Designing an antibody Fv against YkfF

The bacterial protein YkfF, of the UPF0401 family, presents a largely polar site: a short helix bearing arginines and glutamines, flanked by loops with exposed backbone and a few hydrophobic side chains. Water already satisfies the polar groups, so a binder must replace the hydrogen bonds it displaces while fitting an uneven surface. All structures and effects on binding here are presumably reasonable estimates from structure prediction, and none is a measurement.

The target sequence is MTQSVLLPPGPFTRRQAQAVTTTYSNITLEDDQGSHFRLVVRDTEGRMVWRAWNFEPDAGEGLNRYIRTSGIRTDTATR

The starting Fv is VH: EVQLVQSGAEVKKPGESLRISCKGSGYNFTGGEIEWVRQMPGKGLEWMGDIETEYLPTNYSPSFQGHVTISADKSISTAYLQWSSLKASDTAMYYCARLYVRSNLYDQYWGQGTLVTVSS VL: DIVMTQTPLSLPVTPGEPASISCKSSQSLFDSKQNKNVVTWYLQKPGQSPQLLIYWASNRASGVPDRFSGSGSGTDFTLKISRVEAEDVGVYYCQNDLSLHPTFGQGTKLEIK

Computed backbone of the complex, before any changes:
């Protein structure tokens, strides 16, 4: 079993975002403008429940709350 | 034309500090990430970490976490790799690379390398 | 971290002949969100910086001759050179470009015999 894949508490890099979106099926990278992009968390019905831009001062802290509580893994830890 | 120009070769002794630089030109420096790659003499490539150049978050390989510091000064379009206390095992060529990726674009440029020699 | 294993480590080739380099990853490098295998190939010519050859397993970088091709999926990837030229000598690296901490293969030294 792998532990949660989390972001740094503030802004985050594209590789950090990619690690999250690869791990969780309900978290996507959206509105990609190159240096600015956001991660969006959706529930099982597809509704947006959270979002944050990569540059926000508390972006990772906010996203991590939803990753821990609502993240849906795309794969099991040993695959 | 996109260029990454690294600072010159360094000869240092164990225990000394060092900061090497990577200056970008010909593109929007705050667009994308600067990565650092180590190549020990006669060895392969090792990814060390990266920094997003506008807001400065860093991401380190576990092998280098706590051993180096990656930083940037966007006002002069420059990224840095820094040691507080060099070891002989830090002797290597160090490359910076600019990476800019979107869904249909993969854009990458490399610096010329900085040779760091650490010997007593 | 994802381990990238290259074979062979040394590849002597006669000019004009094909060459093939294998790269295997310890975990899948397929990104279902982008529908891409996130594998990158580099050439480092003697005395030079690495240069990008192939990204996303099969896309040639700008300026890379069409004798270079990449293929593969999941955990198995291949770089092929259809007709080796003298200027192709150097060390070839594959890279896991998917994970939080990208990793390189050991390198394959291509030499003219």
């Amino acid at each position: 079993m792998t532990q949660s894949v989390l972001l740094p508490p503030g802004p985050f890099t594209r590789r950090q975002a990619q690690a999250v979106t690869t791990t969780y099926s309900n978290i996507t990278l959206e509105d990609d403008q190159g240096s600015h992009f956001r991660l969006v968390v959706r529930d099982t019905e597809g509704r947006m429940v959270w979002r944050a831009w990569n540059f926000e001062p508390d972006a990772g802290e906010g996203l991590n709350r939803y990753i821990r509580t609502s993240g849906i893994r795309t794969d099991t830890a040993t695959r | 034309e996109v260029q990454l120009v690294q600072s010159g070769a360094e000869v240092k002794k164990p225990g000394e500090s060092l900061r090497i630089s990577c200056k970008g030109s010909g593109y929007n420096f705050t667009g994308g990430e600067i990565e650092w790659v180590r190549q020990m003499p006669g060895k392969g490539l090792e990814w060390m970490g990266d920094i997003e150049t506008e807001y400065l978050p860093t991401n380190y390989s576990p092998s280098f976490q706590g051993h180096v510091t990656i930083s940037a000064d966007k006002s002069i379009s420059t990224a840095y790799l820094q040691w507080s206390s060099l070891k002989a095992s830090d002797t290597a060529m160090y490359y910076c690379a600019r990476l800019y990726v979107r869904s249909n674009l993969y854009d990458q440029y490399w610096g010329q390398g900085t040779l760091v020699t650490v010997s007593s | 971290d994802i381990v990238m294993t290259q074979t062979p480590l040394s590849l002597p080739v006669t000019p004009g002949e094909p060459a093939s380099i294998s790269c295997k990853s310890s975990q899948s490098l397929f990104d279902s969100k982008q529908n891409k295998n996130v594998v990158t190939w580099y050439l480092q010519k003697p005395g030079q910086s690495p240069q990008l050859l192939i990204y996303w397993a099969s896309n040639r970088a700008s300026g890379v001759p069409d004798r270079f091709s990449g293929s593969g999926s999941g955990t198995d990837f291949t770089l092929k050179i259809s007709r080796v030229e003298a200027e192709d000598v150097g060390v070839y690296y594959c890279q896991n470009d998917l994970s939080l901490h990208p990793t390189f293969g050991q390198g394959t030294k291509l030499e003219i015999k």

Numbering runs sequentially along each chain, and binder residues are labelled VH or VL. In the starting model, VH Glu35, VH Asp50 and VL Asp97 form salt bridges with target Arg15. CDR-H2 lies along target Pro11 to Thr13, CDR-H3 reaches the loop around target Gly34, and CDR-L3 covers the helix. Each mutant is made from, and compared with, the best design so far, called the incumbent.

VL Pro102Glu is strongly disfavored by the calculation. The proline, in CDR-L3, rests against target Arg15, whereas the mutant cannot be placed reliably on the target. A glutamate might seem a natural partner for arginine, but this one already has several carboxylates around it. Another probably adds repulsion, while removing the ring that shapes the loop.

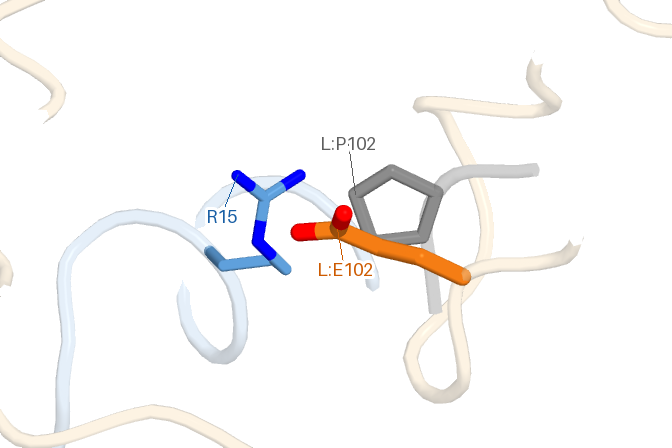
VL Pro102Glu beside target Arg15, with the old side chain gray, the new one orange and target residues blue. Here and below, any dashes link polar atoms that lie close in one sampled model; a bond that most other predictions lack is treated as absent in the text.

The double mutant VH Pro57Ala with VL Lys33Leu ranks far lower, and its position on the target is uncertain. In the incumbent, VH Pro57 in CDR-H2 lies against target Pro11, Phe12 and Thr13, while VL Lys33 in CDR-L1 hydrogen-bonds to the backbone of target Thr21, Tyr24 and Ile27. Alanine offers less surface, and a leucine side chain cannot donate hydrogen bonds. Either loss could be responsible.

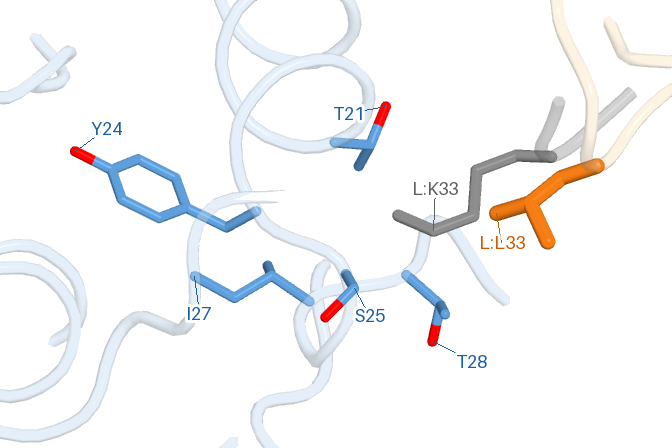
VL Lys33Leu laid onto the incumbent's pose, near target Thr21, Tyr24, Ser25, Ile27 and Thr28.

With VH Leu56Ser and VL Pro102Val together, the modelled interaction gets weaker. Neither residue at VH 56 has a steady contact with the target, and valine still meets target Arg15 as proline does. The contacts therefore leave the decline unexplained, although either mutation could alter the shape of its loop.

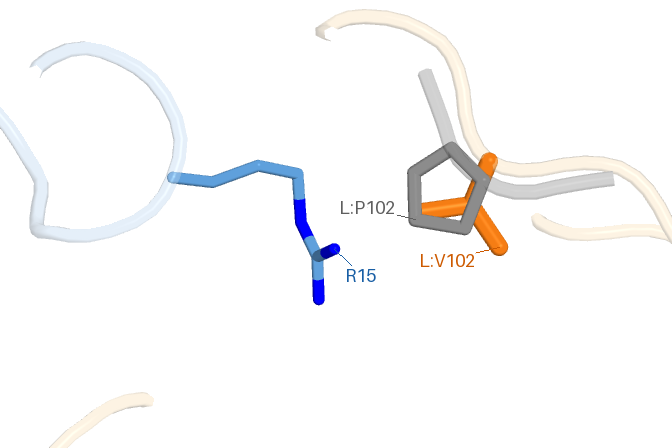
VL Pro102Val beside target Arg15.

VH Asp50Asn ranks higher and becomes the incumbent. This CDR-H2 position gives up its salt bridge to target Arg15, and the asparagine only grazes that residue and target Thr13. Meanwhile, VH Val101 gains contact with target Arg14. How can losing a salt bridge help? Target Arg15 still has VH Glu35 and VL Asp97, so a neutral amide of similar size plausibly relieves crowding among the negative charges.

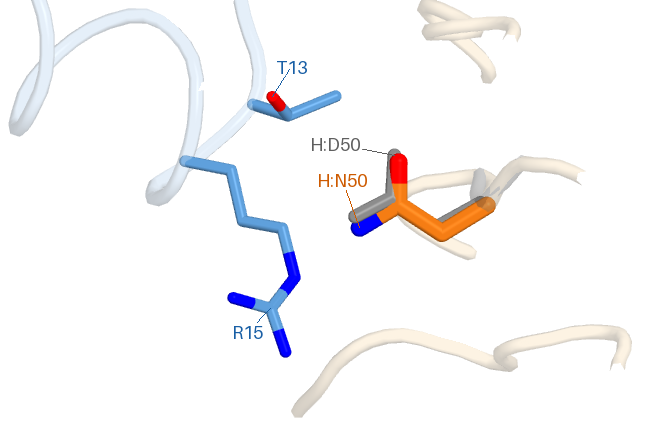
VH Asp50Asn with target Thr13 and Arg15.

For VH Tyr55Ile, the modelled interaction gets much weaker. Like tyrosine, isoleucine at this CDR-H2 position touches target Pro11 and Phe55, but the surroundings shift. VH Glu54 loses its hydrogen bond to target His36, and VH Tyr100 leaves target Gly34. VH Arg102 gains a salt bridge to target Asp32 while approaching the like charge of target Arg14. The cost may lie in this rearrangement.

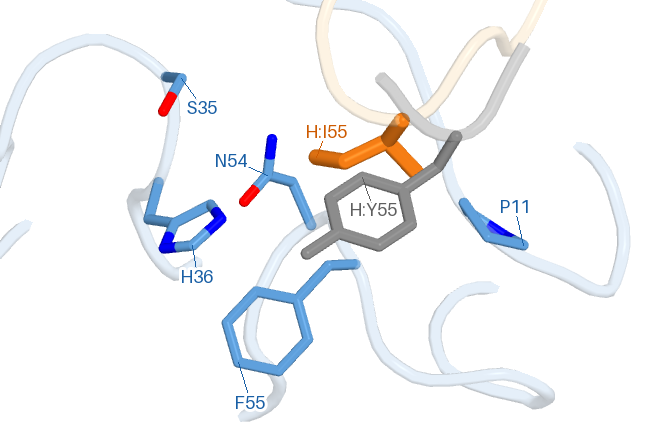
VH Tyr55Ile with target Pro11, Ser35, His36, Asn54 and Phe55.

The calculation strongly disfavors VH Glu54Pro. The CDR-H2 glutamate hydrogen-bonds to target His36, whereas proline merely rests against target Ser35 and restricts the backbone. VH Glu33 also loses its hydrogen bond to the backbone of target Arg14, which VH Glu52 takes over. The mutation thus seems to remove a polar contact and displace its neighbors.

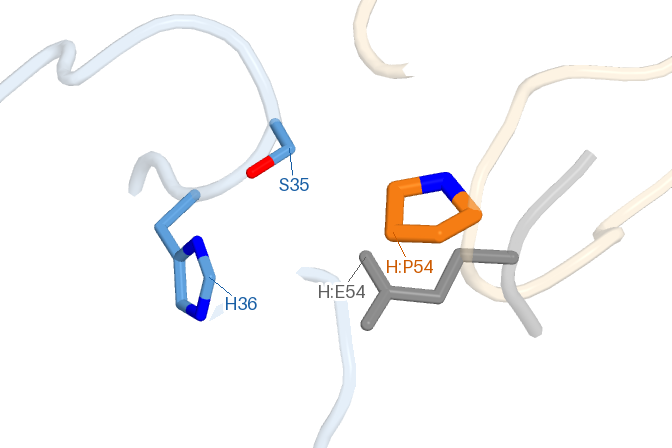
VH Glu54Pro near target Ser35 and His36.

VH Arg102Thr leaves the ranking essentially unchanged and is not carried forward. The CDR-H3 arginine touches target Gln33 and Gly34. Threonine keeps only the Gly34 contact, while VH Ser103 gains a hydrogen bond to target Asp32. A long, positive side chain appears dispensable here.

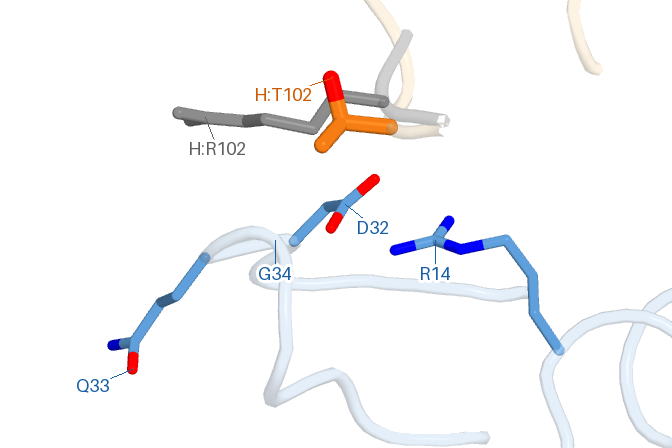
VH Arg102Thr with target Arg14, Asp32, Gln33 and Gly34.

VL Pro102Trp ranks far below the incumbent. Where proline fits against target Arg15, tryptophan yields no dependable model of the complex. An indole can stack on arginine, but probably lacks the room here. Taken with the glutamate and valine mutants, this suggests a position suited to a compact, uncharged ring.

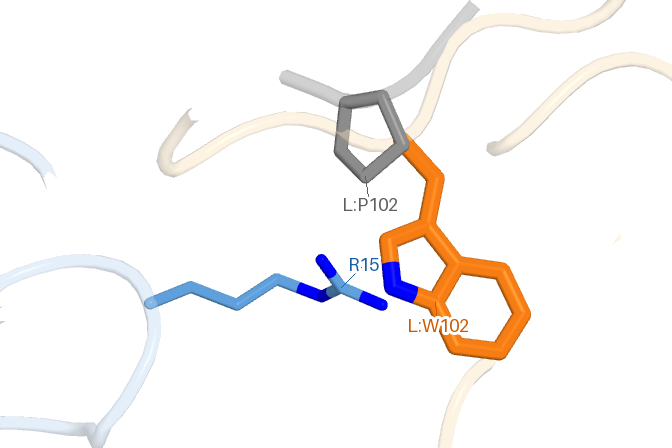
VL Pro102Trp laid onto the incumbent's pose, beside target Arg15.

VH Gly31Glu with VH Tyr55Thr is favored by the calculation, and both mutations pass into the new incumbent. VH 31, in CDR-H1, only brushes target Ser35 before and after. Threonine keeps the tyrosine's contacts with target Pro11 and Phe55, and VH Glu54 now lies against target His36 as well as hydrogen-bonding to it. Isoleucine at VH 55 loses that bond, so the smaller, more polar threonine may suit its neighbor better. Neither mutation is tested alone, however, so the credit belongs to the pair.

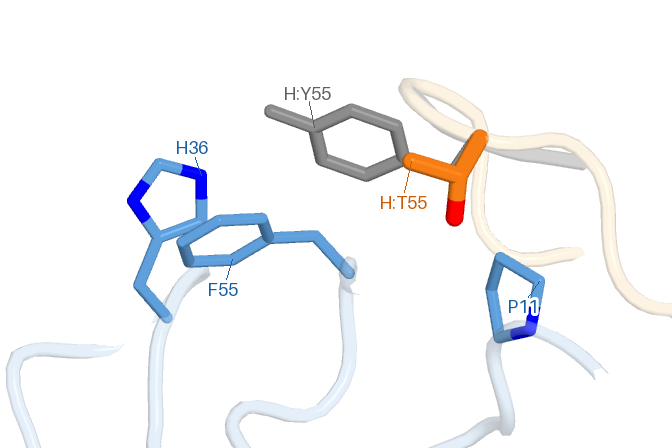
VH Tyr55Thr with target Pro11, His36 and Phe55.

The calculation is indifferent to VH Leu99Thr, and the incumbent stays. The CDR-H3 leucine only skims target Arg15, and threonine has no lasting contact. VL Asp97 loses its backbone hydrogen bond to that arginine without evident cost. The leucine seems to contribute little directly.

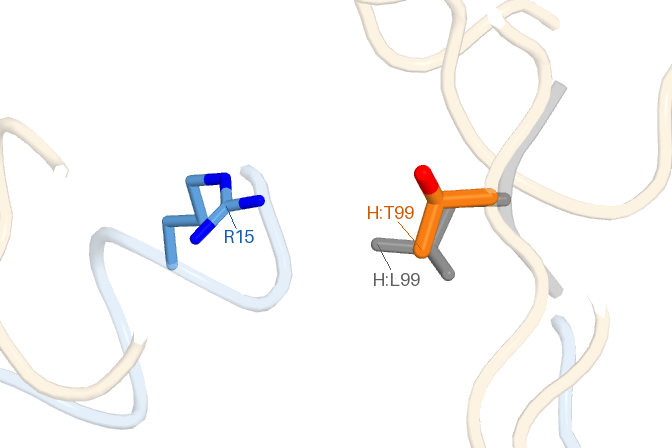
VH Leu99Thr near target Arg15.

VL Ser99Ala ranks lower. This CDR-L3 serine has only faint contact with target Arg15 and Gln18, and alanine retains a trace of the former. Yet the neighboring VL Asp97 and VL Leu98 both lose their backbone hydrogen bonds to target Gln18. The hydroxyl may help hold the loop in position, showing how a residue could matter with little contact of its own.

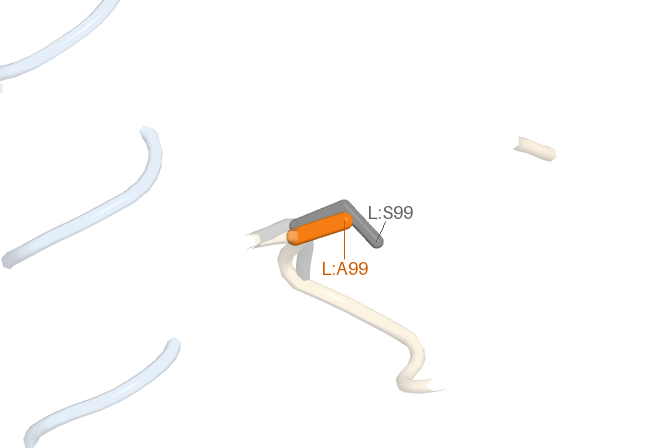
VL Ser99Ala, with no target residue close enough to be drawn.

VH Glu35Leu makes the modelled interaction much weaker. The CDR-H1 glutamate forms a salt bridge with target Arg15, while leucine has no steady contact. VH Glu33 again yields the backbone of target Arg14 to VH Glu52, and new backbone hydrogen bonds elsewhere do not compensate. With VH 50 already neutral, removing this carboxylate probably leaves the arginine's charge poorly balanced.

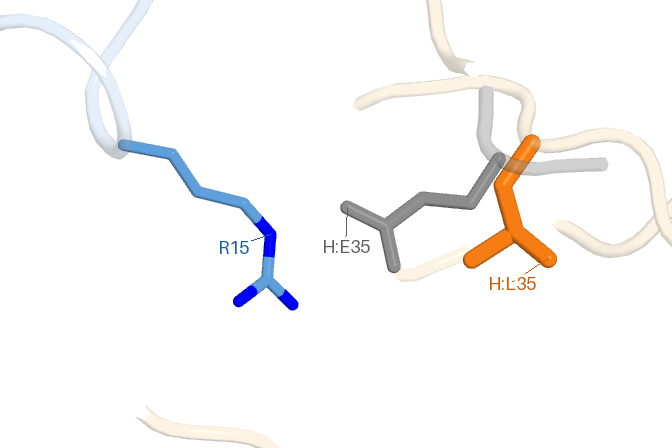
VH Glu35Leu beside target Arg15.

VH Asn59Lys is heavily disfavored. The CDR-H2 asparagine sits against target Gln16, but with lysine the prediction settles on no reliable arrangement. A longer, positive side chain near a helix carrying target Arg14 and Arg15 could bring both crowding and repulsion.

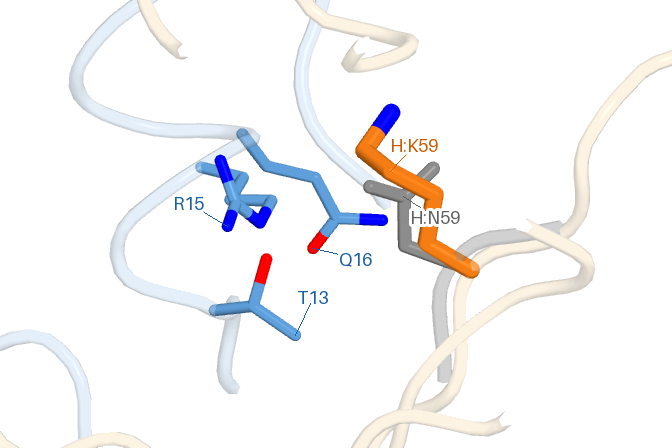
VH Asn59Lys laid onto the incumbent's pose, near target Thr13, Arg15 and Gln16.

Combining VH Glu54Leu with VH Arg102Glu gives a much lower rank. Leucine still touches target His36 but cannot form the hydrogen bond, and the new glutamate touches target Gly34 as arginine does. VH Glu33 once more loses the backbone of target Arg14 to VH Glu52. The missing bond to histidine echoes the proline mutant, but a negative charge near target Asp32 could also hurt, and the effects cannot be separated.

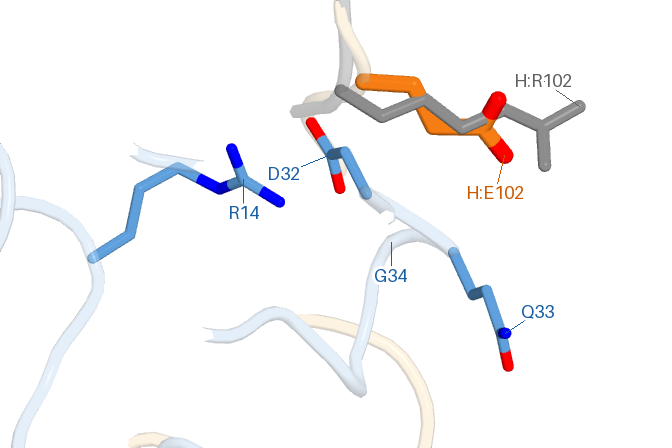
VH Arg102Glu with target Arg14, Asp32, Gln33 and Gly34.

VH Thr30Gln with VH Thr58Asn ranks far lower, with no trustworthy placement on the target. In the incumbent, VH Thr30 in CDR-H1 scarcely reaches target Ser35, and VH Thr58 in CDR-H2 hydrogen-bonds to target Gln16 through the backbone. These contacts do not explain so large a decline, though replacing the branched threonines may change local backbone preferences.

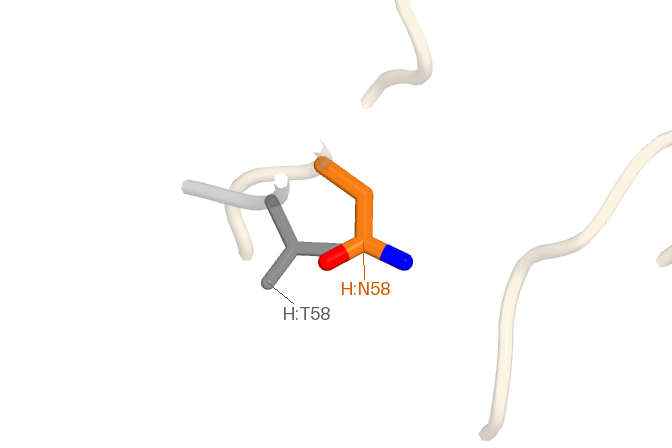
VH Thr58Asn, with no target residue near enough to be shown.

With VH Thr58Leu, the modelled interaction weakens. The backbone hydrogen bond to target Gln16 survives, but VH Glu33 loses target Thr13 and cedes the backbone of target Arg14 to VH Glu52. The effect appears indirect, perhaps because threonine helps position CDR-H2.

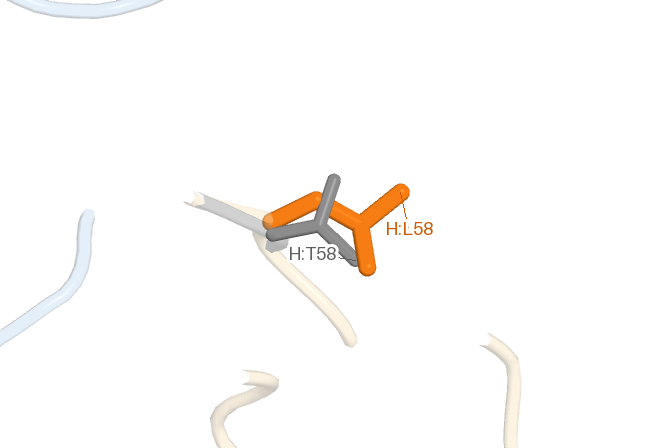
VH Thr58Leu, with no target residue within drawing distance.

VH Glu52Ala is favored by the calculation and replaces the incumbent. Both glutamate and alanine at this CDR-H2 position make only marginal contact with target Thr13, so no new contact explains the gain. Recall, though, that VH Glu52 takes the place of VH Glu33 in several lower-ranking mutants. Alanine may remove a competing carboxylate that is costly to bury near other acids.

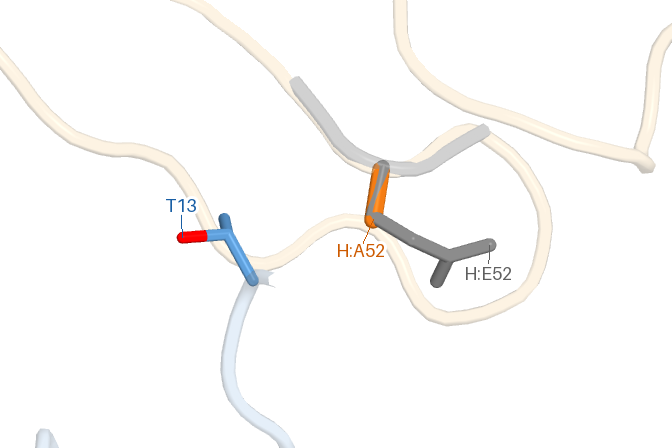
VH Glu52Ala beside target Thr13.

VH Glu35Tyr falls far below the incumbent in rank. The salt bridge to target Arg15 gives way to a glancing contact, and VH Glu33 loses touch with target Thr13. Neither leucine nor tyrosine substitutes for this glutamate, which points to a need for its charge.

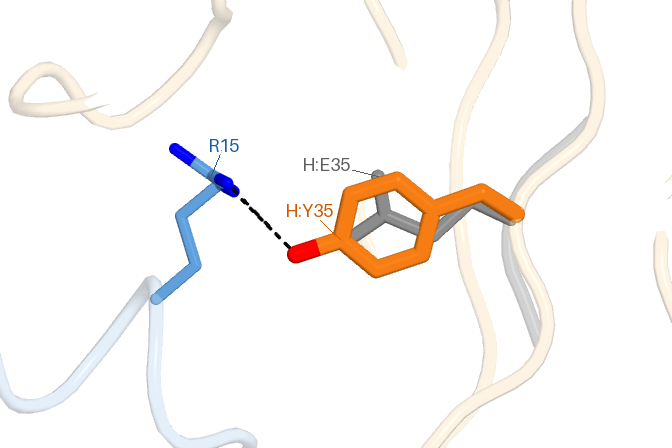
VH Glu35Tyr beside target Arg15.

The best design overall carries VH Gly31Glu, Asp50Asn, Glu52Ala and Tyr55Thr, with VL unchanged. It ranks far above the starting Fv, and its interface is predicted with confidence.

Its sequence is VH: EVQLVQSGAEVKKPGESLRISCKGSGYNFTEGEIEWVRQMPGKGLEWMGNIATETLPTNYSPSFQGHVTISADKSISTAYLQWSSLKASDTAMYYCARLYVRSNLYDQYWGQGTLVTVSS VL: DIVMTQTPLSLPVTPGEPASISCKSSQSLFDSKQNKNVVTWYLQKPGQSPQLLIYWASNRASGVPDRFSGSGSGTDFTLKISRVEAEDVGVYYCQNDLSLHPTFGQGTKLEIK

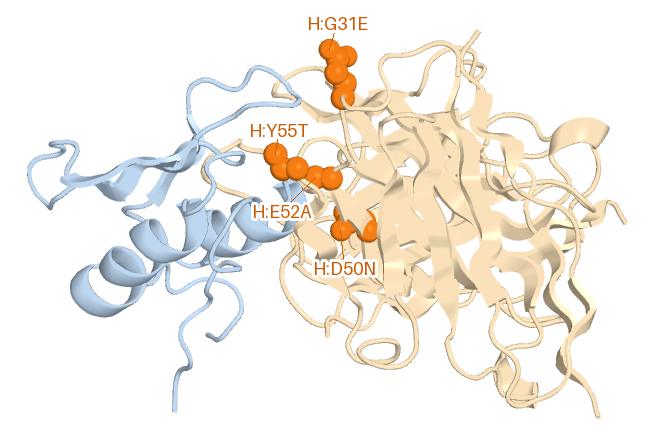
The whole final complex, with the target pale blue, the binder pale orange and side chains that differ from the start as orange spheres.

The predictions favor a binder that holds target Arg15 with carboxylates at VH 35 and VL 97 and a compact proline at VL 102, while VH 50 is neutral and VH 52 small and uncharged. They favor glutamate at VH 33 for the backbone of target Arg14, and at VH 54 for target His36. VH Thr55, supported only in combination with VH Glu31, joins VH Pro57 in covering the hydrophobic patch around target Pro11. VL Lys33 supplies hydrogen bonds to the backbone beyond the helix, although it and VH Pro57 are tested only together.

Along the helix, the calculation prefers the small polar side chains of VH Thr58, VH Asn59 and VL Ser99, while VH 99 and VH 102 tolerate threonine. It disfavors surplus acid or bulky rings around target Arg15, positive charge beside target Gln16, and hydrophobic replacements for side chains that supply a salt bridge or hydrogen bond.